The target is a bacterial transposase IS110-like N-terminal domain-containing protein.

Target sequence: MENIIYIGMDVHKESFSLCALHGATGEIVREARCASNVSLVKKFVEKLKTKYGEDIKIKAGYEAGCLGYSLHNLLEQNGIDCDILAPTTMYSSSKNKMVKNDKFDAKMIALNLANGTYKEVYVPEEEII

Starting minibinder sequence: SDREELAAIKAGEELALEAEANGRYKDADRAFDLAFSIIEAYSEKDFARRVQDLKEMIDYVKNN

A model of the two together, with the target as the first chain:
Amino acid sequence: MENIIYIGMDVHKESFSLCALHGATGEIVREARCASNVSLVKKFVEKLKTKYGEDIKIKAGYEAGCLGYSLHNLLEQNGIDCDILAPTTMYSSSKNKMVKNDKFDAKMIALNLANGTYKEVYVPEEEII
Amino acid sequence: SDREELAAIKAGEELALEAEANGRYKDADRAFDLAFSIIEAYSEKDFARRVQDLKEMIDYVKNN
């Protein structure tokens, strides 16, 4: 019903893998690998909005891990709504990720975002003083 | 290799950002698309082709 694109992000120190899933259709509409730079995530979102309309809502998310809260804060500062997801075992029950790579992980995160099948990690407010 | 893939992506993205800053919007847009799409390769041969296309785009922008 609502036009939302969910962006699952698999986050590593040197790169992001991105999977955009359209909430109304359940289809993966775009995938990318990019340098670990929020400006490139912003460009990825801009291209989605060019295709699907400037008023489409975006919800990004990544699993809690090596980048902590800093990526979440940078995305929010750049107008990208973002959740941090507690780790999950929803896909295949296999714990071994070494063969099924970052592209698969980004897709699973996007699916959890779209289905609401995750616990959100609370982000502390930045220190005021 | 994974390192070679990421290096090509980063070079393409850096070029695309530079081209955009210089008002070369069509060139920048294509370079972003090429770099973003490398993850979609379905074979080693398709990957090599996509990386080569990106390298050719980089060379084109640098020389024109």
């Amino acid at each position: 019903m609502e036009n939302i694109i969910y962006i699952g992000m698999d986050v590593h120190k040197e790169s992001f893998s991105l999977c955009a899933l359209h909430g109304a259709t359940g289809e993966i509409v775009r995938e990318a690998r990019c340098a670990s730079n929020v400006s490139l995530v912003k460009k990825f979102v801009e291209k989605l909005k060019t295709k699907y309309g400037e008023d489409i809502k975006i919800k990004a998310g990544y699993e809690a891990g090596c980048l902590g809260y800093s990526l979440h804060n940078l995305l929010e500062q750049n107008g990208i709504d973002c959740d941090i997801l507690a780790p999950t075992t929803m896909y295949s029950s296999s714990k071994n990720k070494m063969v099924k790579n970052d592209k698969f992980d980004a897709k699973m995160i996007a699916l959890n975002l779209a289905n609401g099948t995750y616990k959100e990690v609370y982000v502390p407010e930045e220190e005021i003083i | 290799s994974d390192r070679e893939e990421l290096a090509a992506i980063k070079a393409g993205e850096e070029l695309a950002l530079e081209a955009e800053a210089n008002g070369r919007y069509k060139d920048a847009d294509r370079a972003f698309d090429l770099a973003f799409s490398i993850i979609e390769a379905y074979s080693e041969k398709d990957f090599a082709r996509r990386v080569q296309d990106l390298k050719e785009m980089i060379d084109y922008v640098k020389n024109n």

Every structure and binding outcome here is predicted by computation, not measured.

Q: Does Glu5Arg/Glu13Gln make the binder less sticky toward the target?

A: Yes, it is predicted to be far less sticky than the starting design, which serves as the baseline. In the baseline's first helix, Glu5 forms a salt bridge with target Arg33, while Glu13 rests against target Cys34 and Leu40 and hydrogen-bonds to the backbone of target Ala35. The variant cannot be placed reliably. Arg5 may repel the target's arginine, but the two mutations cannot be judged separately.

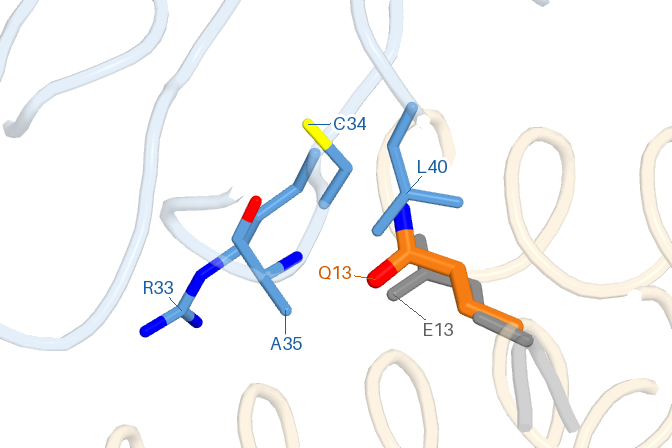
Glu13Gln is overlaid on the baseline pose, with the old side chain gray, the new one orange, and target Arg33, Cys34, Ala35 and Leu40 blue. Only one of the repeated predictions is pictured each time, with dashes for its possible hydrogen bonds; the text follows the consensus of the predictions, so the two can differ.

Q: What's the verdict on Asp2Pro?

A: Unfavourable, with weaker predicted binding. Asp2, at the start of the binder's first helix, also pairs with target Arg33. No dependable arrangement emerges for the variant, but proline has no charge to offer, so losing the salt bridge is a plausible cause.

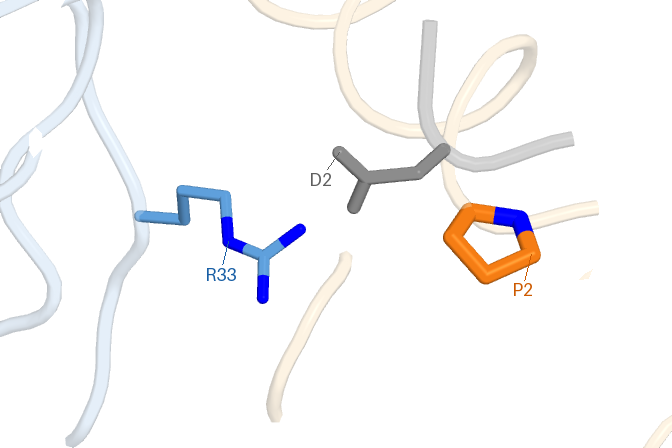
Asp2Pro is shown beside target Arg33.

Q: How does Ile39Asn/Glu40Trp bind compared with the baseline?

A: It is predicted to bind more weakly. On the binder's second helix, Ile39 lies against target Glu31, Ala32, Arg33 and Lys103, and its backbone hydrogen-bonds to that lysine. Binder Glu40 only grazes target Glu31 and Lys103. The new contacts are uncertain, and either the polar asparagine or the bulky tryptophan could be responsible.

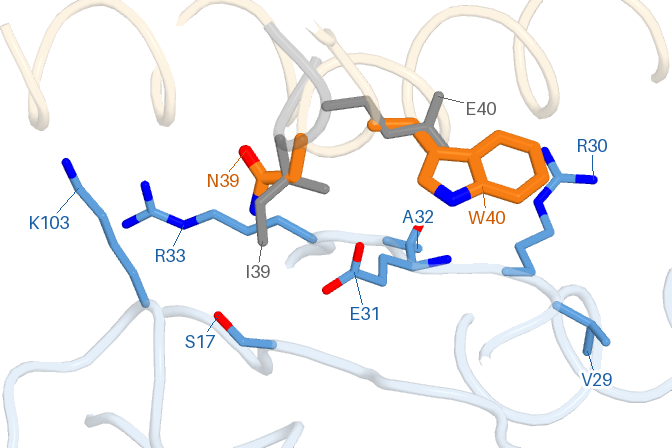
Ile39Asn/Glu40Trp appears with target residues including Glu31, Ala32, Arg33 and Lys103.

Q: With Glu40Asp, does the binder become less sticky?

A: No, it is predicted to be about equally sticky, and the baseline stays. Where binder Glu40 made little contact, Asp40 forms a salt bridge with target Lys103 but sits near the like charge of target Glu31. Binder Ile39 also loses its contact with that glutamate. The gain and the costs may roughly cancel.

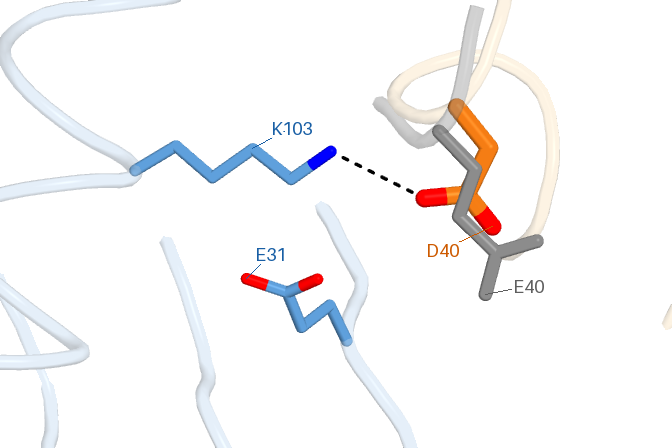
Glu40Asp is shown with target Glu31 and Lys103.

Q: What's the verdict on Glu40Arg?

A: Unfavourable, with far weaker predicted binding. Binder Glu40's light contacts do not readily explain so large a drop, and the variant has no trustworthy pose. Since aspartate is tolerated, one inference is that a long, positive side chain is unwelcome near target Arg30 and Lys103.

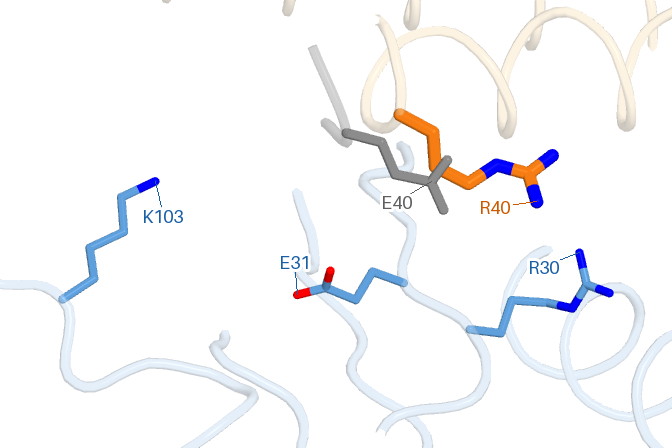
Glu40Arg is shown with target Arg30, Glu31 and Lys103.

Q: How does Glu5Lys/Phe32Leu compare with the baseline?

A: It is computed to bind far more weakly. Lysine reverses the charge that binder Glu5 presents to target Arg33, and leucine removes the ring that binder Phe32 lays against target Lys43. A lysine's long hydrocarbon stem makes a useful packing surface for such a ring. Both losses could matter, though the variant's placement is unresolved.

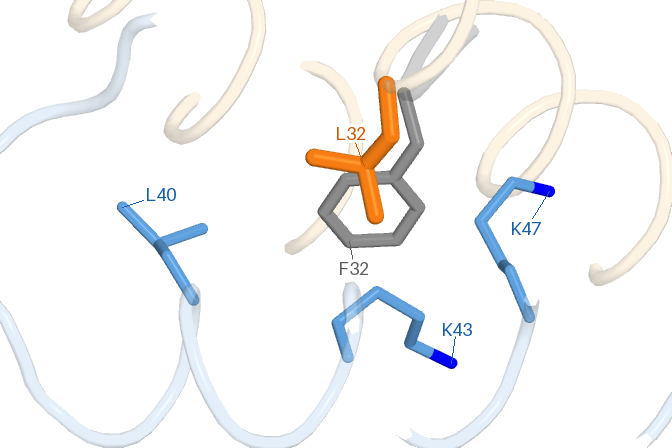
Phe32Leu is overlaid on the baseline pose near target Leu40, Lys43 and Lys47.

Q: Does Asp29Tyr/Phe32Asp loosen the binder's hold?

A: Yes, the predicted hold is much looser. In the baseline, Asp29 forms a salt bridge with target Lys47, and Phe32 leans on target Lys43, a turn away on the same target helix. The variant finds no convincing fit. Although it still offers an aromatic residue and an acid, their positions seem to matter, and neither mutation can be blamed alone.

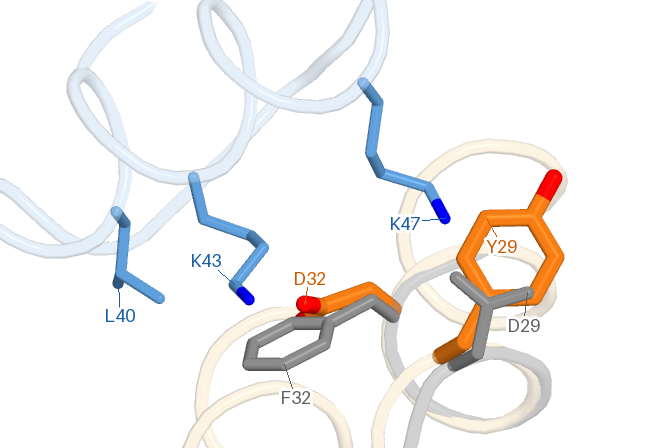
Asp29Tyr/Phe32Asp is overlaid on the baseline pose near target Leu40, Lys43 and Lys47.

Q: What's the verdict on Glu20Asp?

A: Unfavourable: predicted binding falls sharply. Glu20, on the binder's first helix, makes a salt bridge with target Lys43. Aspartate keeps the charge but is one carbon shorter, so it may not reach as well. Without a reliable structure for the variant, that remains an inference.

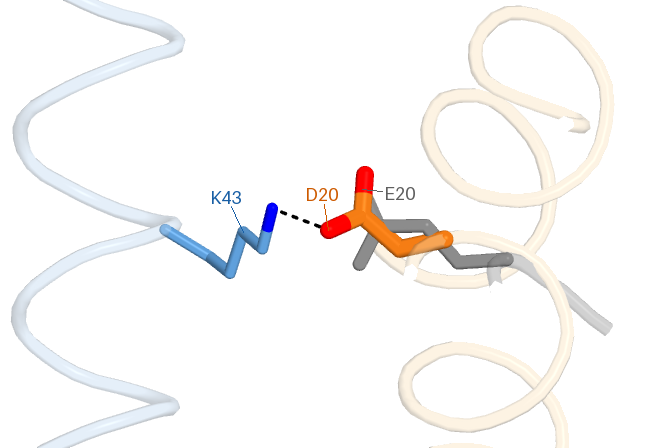
Glu20Asp is shown beside target Lys43.

Q: How does Leu6His bind relative to the baseline?

A: It is expected to bind far more weakly. Leu6, early in the binder's first helix, nestles against target Glu14, Ser15 and Arg33. Histidine's contacts cannot be assigned with confidence, but its flat, more polar ring probably suits this spot less well than a branched aliphatic side chain.

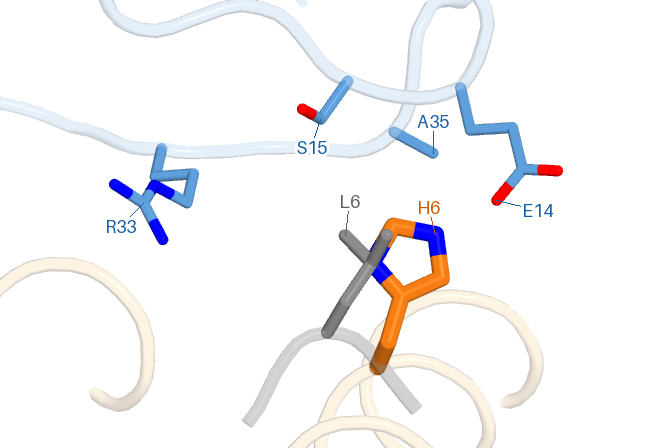
Leu6His appears with target Glu14, Ser15, Arg33 and Ala35.

Q: Is the binder less sticky with Phe36Leu?

A: Yes, far less so in the prediction. Phe36, on the binder's second helix, spans a target strand at Ala32 and Cys34 and a target helix at Lys43, Phe44 and Lys47. The variant yields no clear binding mode. Leucine is also hydrophobic, so the ring's size and shape are the likely missing qualities.

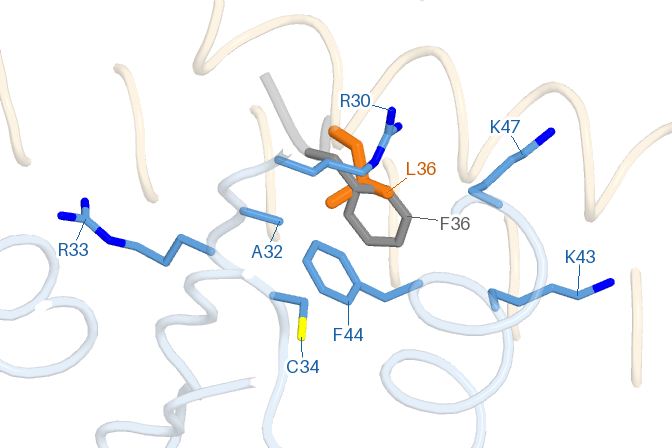
Phe36Leu appears with target residues including Ala32, Cys34, Lys43, Phe44 and Lys47.

Q: What's the verdict on Leu6Tyr?

A: Unfavourable, with much weaker modelled binding. Binder Leu6's fit against target Glu14, Ser15 and Arg33 gives way to an uncertain pose. Tyrosine and histidine both fare badly here, suggesting that the site accommodates rigid rings with polar groups poorly.

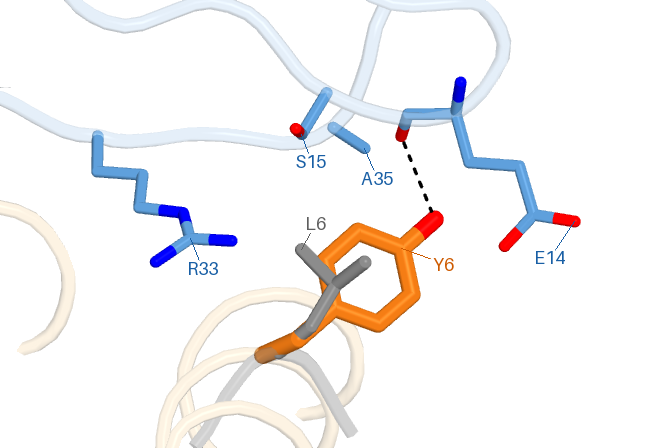
Leu6Tyr appears with target Glu14, Ser15, Arg33 and Ala35.

Q: How does Glu13Asn bind compared with the baseline?

A: It is predicted to bind far more tightly and becomes the new baseline. Binder Asn13 keeps the glutamate's hydrogen bond to the target Ala35 backbone and its contact with target Leu40, though not with target Cys34. Elsewhere, binder Asp33 now packs against target Lys47, and binder Glu20 comes near the like charge of target Glu46. A short, neutral amide may satisfy the backbone without the cost of partly burying a charge.

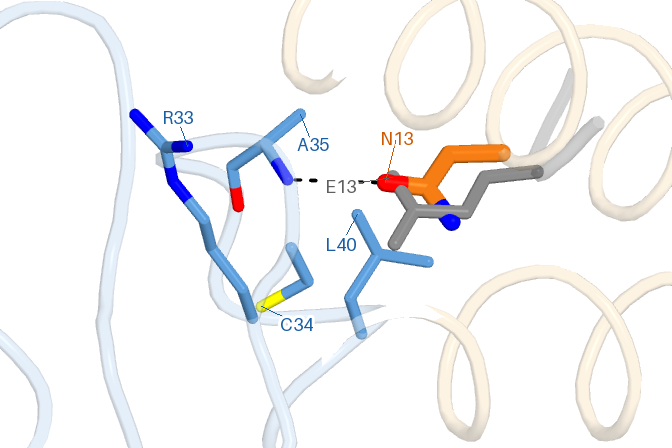
Glu13Asn is shown with target Arg33, Cys34, Ala35 and Leu40.

Q: Does adding Asp33Gln/Phe36Asp make this baseline less sticky?

A: Yes, it is computed to be far less sticky. Glutamine removes the charge behind binder Asp33's salt bridge with target Lys47. Aspartate puts a small acid where binder Phe36 fills the largely nonpolar space between the target's strand and helix. The variant has no settled pose. Phe36Leu already suggests that losing the ring is costly, but the share due to Asp33Gln is unknown.

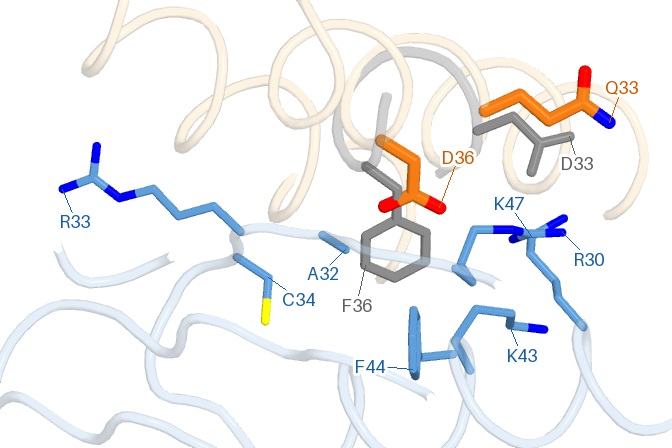
Asp33Gln/Phe36Asp is overlaid on the baseline pose near target residues including Arg30, Cys34, Phe44 and Lys47.

Q: What's the verdict on Ala35Glu in the binder?

A: Unfavourable, with far weaker predicted binding. This second-helix position only brushes target Arg33, whether it holds alanine or glutamate, so the added acid gains no salt bridge. Binder Phe36 loses touch with target Cys34, but the contacts do not explain a drop this large.

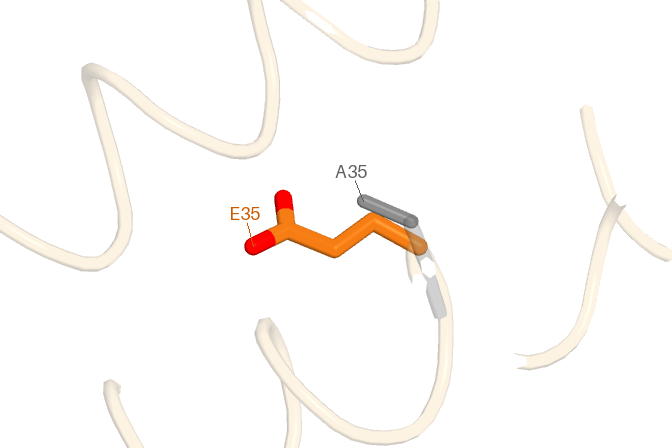
The binder's Ala35Glu is shown with no target residue close enough to draw.

Q: How does Asn13Gln compare with the baseline?

A: It is predicted to bind far more weakly. Binder Gln13 retains asparagine's contacts with target Ala35 and Leu40, adds a hydrogen bond to the target Arg33 backbone and touches target Cys34. Meanwhile, binder Ile9 and Phe36 both lose that cysteine. The longer amide may disturb the surrounding fit, so extra contacts at one residue need not improve the whole interface.

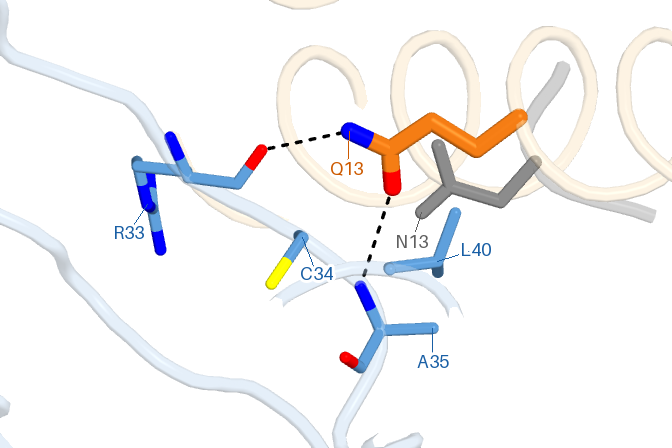
Asn13Gln is shown with target Arg33, Cys34, Ala35 and Leu40.

Q: With Ile39Met, does the binder become less sticky?

A: No, it is predicted to be stickier, and Met39 joins Asn13 in the baseline. Binder Ile39 touches target Ala32, Arg33 and Lys103, and methionine keeps all but the lysine. Binder Glu40 gains contact with target Arg30, while binder Glu5 loses its salt bridge to target Arg33 and binder Phe36 parts from target Cys34. Flexible methionine may settle better along the strand, although these mixed changes give no clear explanation.

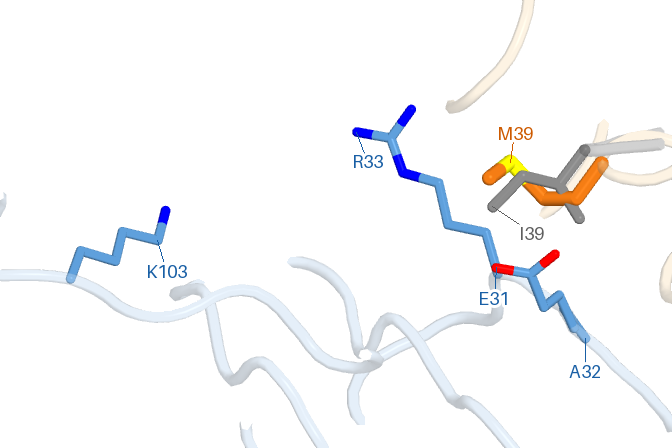
Ile39Met appears with target Glu31, Ala32, Arg33 and Lys103.

Q: What's the verdict on Lys10Arg/Glu20Arg?

A: Unfavourable: modelled binding is far weaker. In the baseline, Lys10 pairs with target Glu14 and rests on target Ala35, while Glu20 pairs with target Lys43. The variant cannot be positioned with confidence. Charge reversal at binder position 20 is a reasonable suspect, given its sensitivity to aspartate, but Lys10Arg may contribute too.

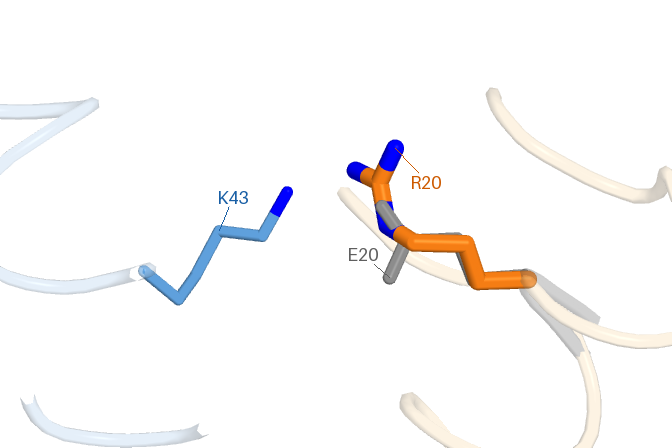
Glu20Arg is overlaid on the baseline pose beside target Lys43.

Q: How does Lys10Leu/Glu14Tyr bind compared with the baseline?

A: It is predicted to bind more tightly, and both mutations are carried forward. Binder Leu10 gives up lysine's salt bridge with target Glu14 but stays against target Ala35. The binder's own Glu14 had no consistent partner, whereas Tyr14 also meets that alanine. Binder Leu6, Ile9 and Phe36 lose contact with target Ser15, Cys34 and Ala32, respectively. Nonpolar cover around target Ala35 may outweigh these losses, though the credit belongs to the pair.

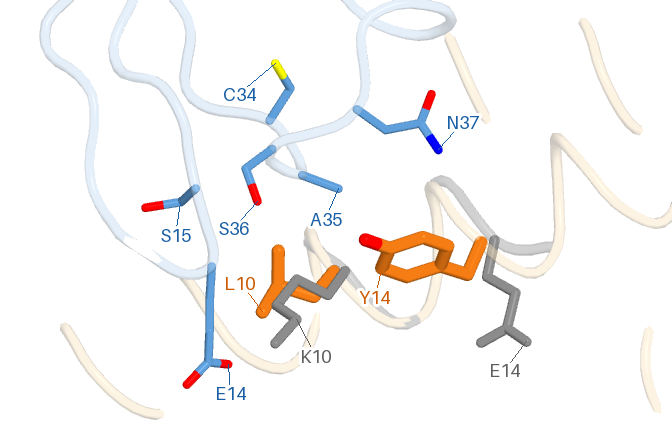
Lys10Leu/Glu14Tyr appears with target residues including Glu14, Ala35, Ser36 and Asn37.

Q: Does Leu6Ser/Glu40Asp leave the binder less sticky?

A: Yes, it is predicted to be less sticky, so the baseline stands. Binder Ser6 replaces leucine's packing against target Arg33 with a hydrogen bond, while binder Asp40 keeps the salt bridge that Glu40 now makes with target Arg30. Glu40Asp alone is neutral in the starting design, which points toward the lost leucine, although the acid has different partners here.

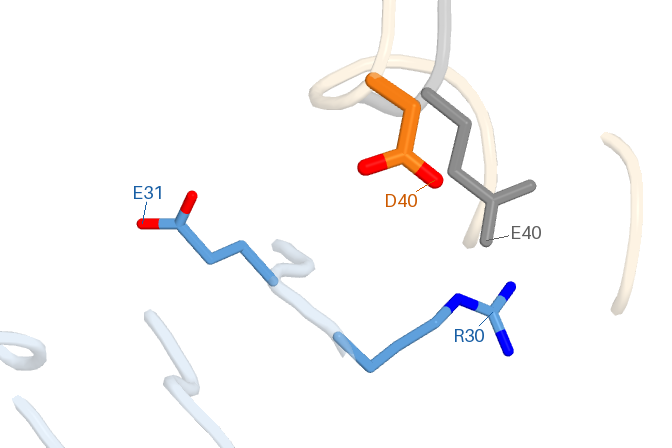
Glu40Asp is shown with target Arg30 and Glu31.

The best design overall carries Lys10Leu/Glu13Asn/Glu14Tyr/Ile39Met. It is predicted to bind far better than the start, and its interface is modelled with confidence.

Final sequence: SDREELAAILAGNYLALEAEANGRYKDADRAFDLAFSIMEAYSEKDFARRVQDLKEMIDYVKNN

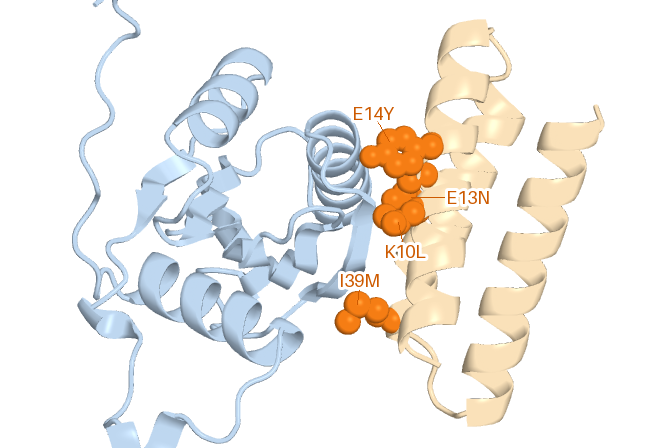
The whole final complex shows the target in pale blue and the binder in pale orange, with side chains that differ from the start as orange spheres.

Along the binder's first helix, the predictions favor a short, neutral asparagine at position 13, hydrogen-bonded to the backbone of target Ala35, with Leu10 and Tyr14 together covering that alanine. Binder Leu6 and Ile9 lie against target Arg33, and binder Leu17 meets target Ser39 and Leu40. On the second helix, they favor aromatic rings facing the target's helix: Phe36 against target Lys43, Phe44 and Lys47 and, less certainly, Phe32 against target Leu40 and Lys43. Methionine at binder position 39 suits the target strand from Glu31 to Arg33.

Around this packing, the predictions favor binder acids that reach the target's basic residues: Asp2 for Arg33, Glu20 for Lys43, Asp29 and Asp33 for Lys47, and Glu40 for Arg30. In the binder, they argue against proline at position 2, histidine, tyrosine and probably serine at 6, the longer glutamate or glutamine at 13, a shortened acid at 20, glutamate at 35 and loss of the ring at 36. They also disfavor arginine at 40 and, on the weaker evidence of paired mutations, positive charge at 5 or 20.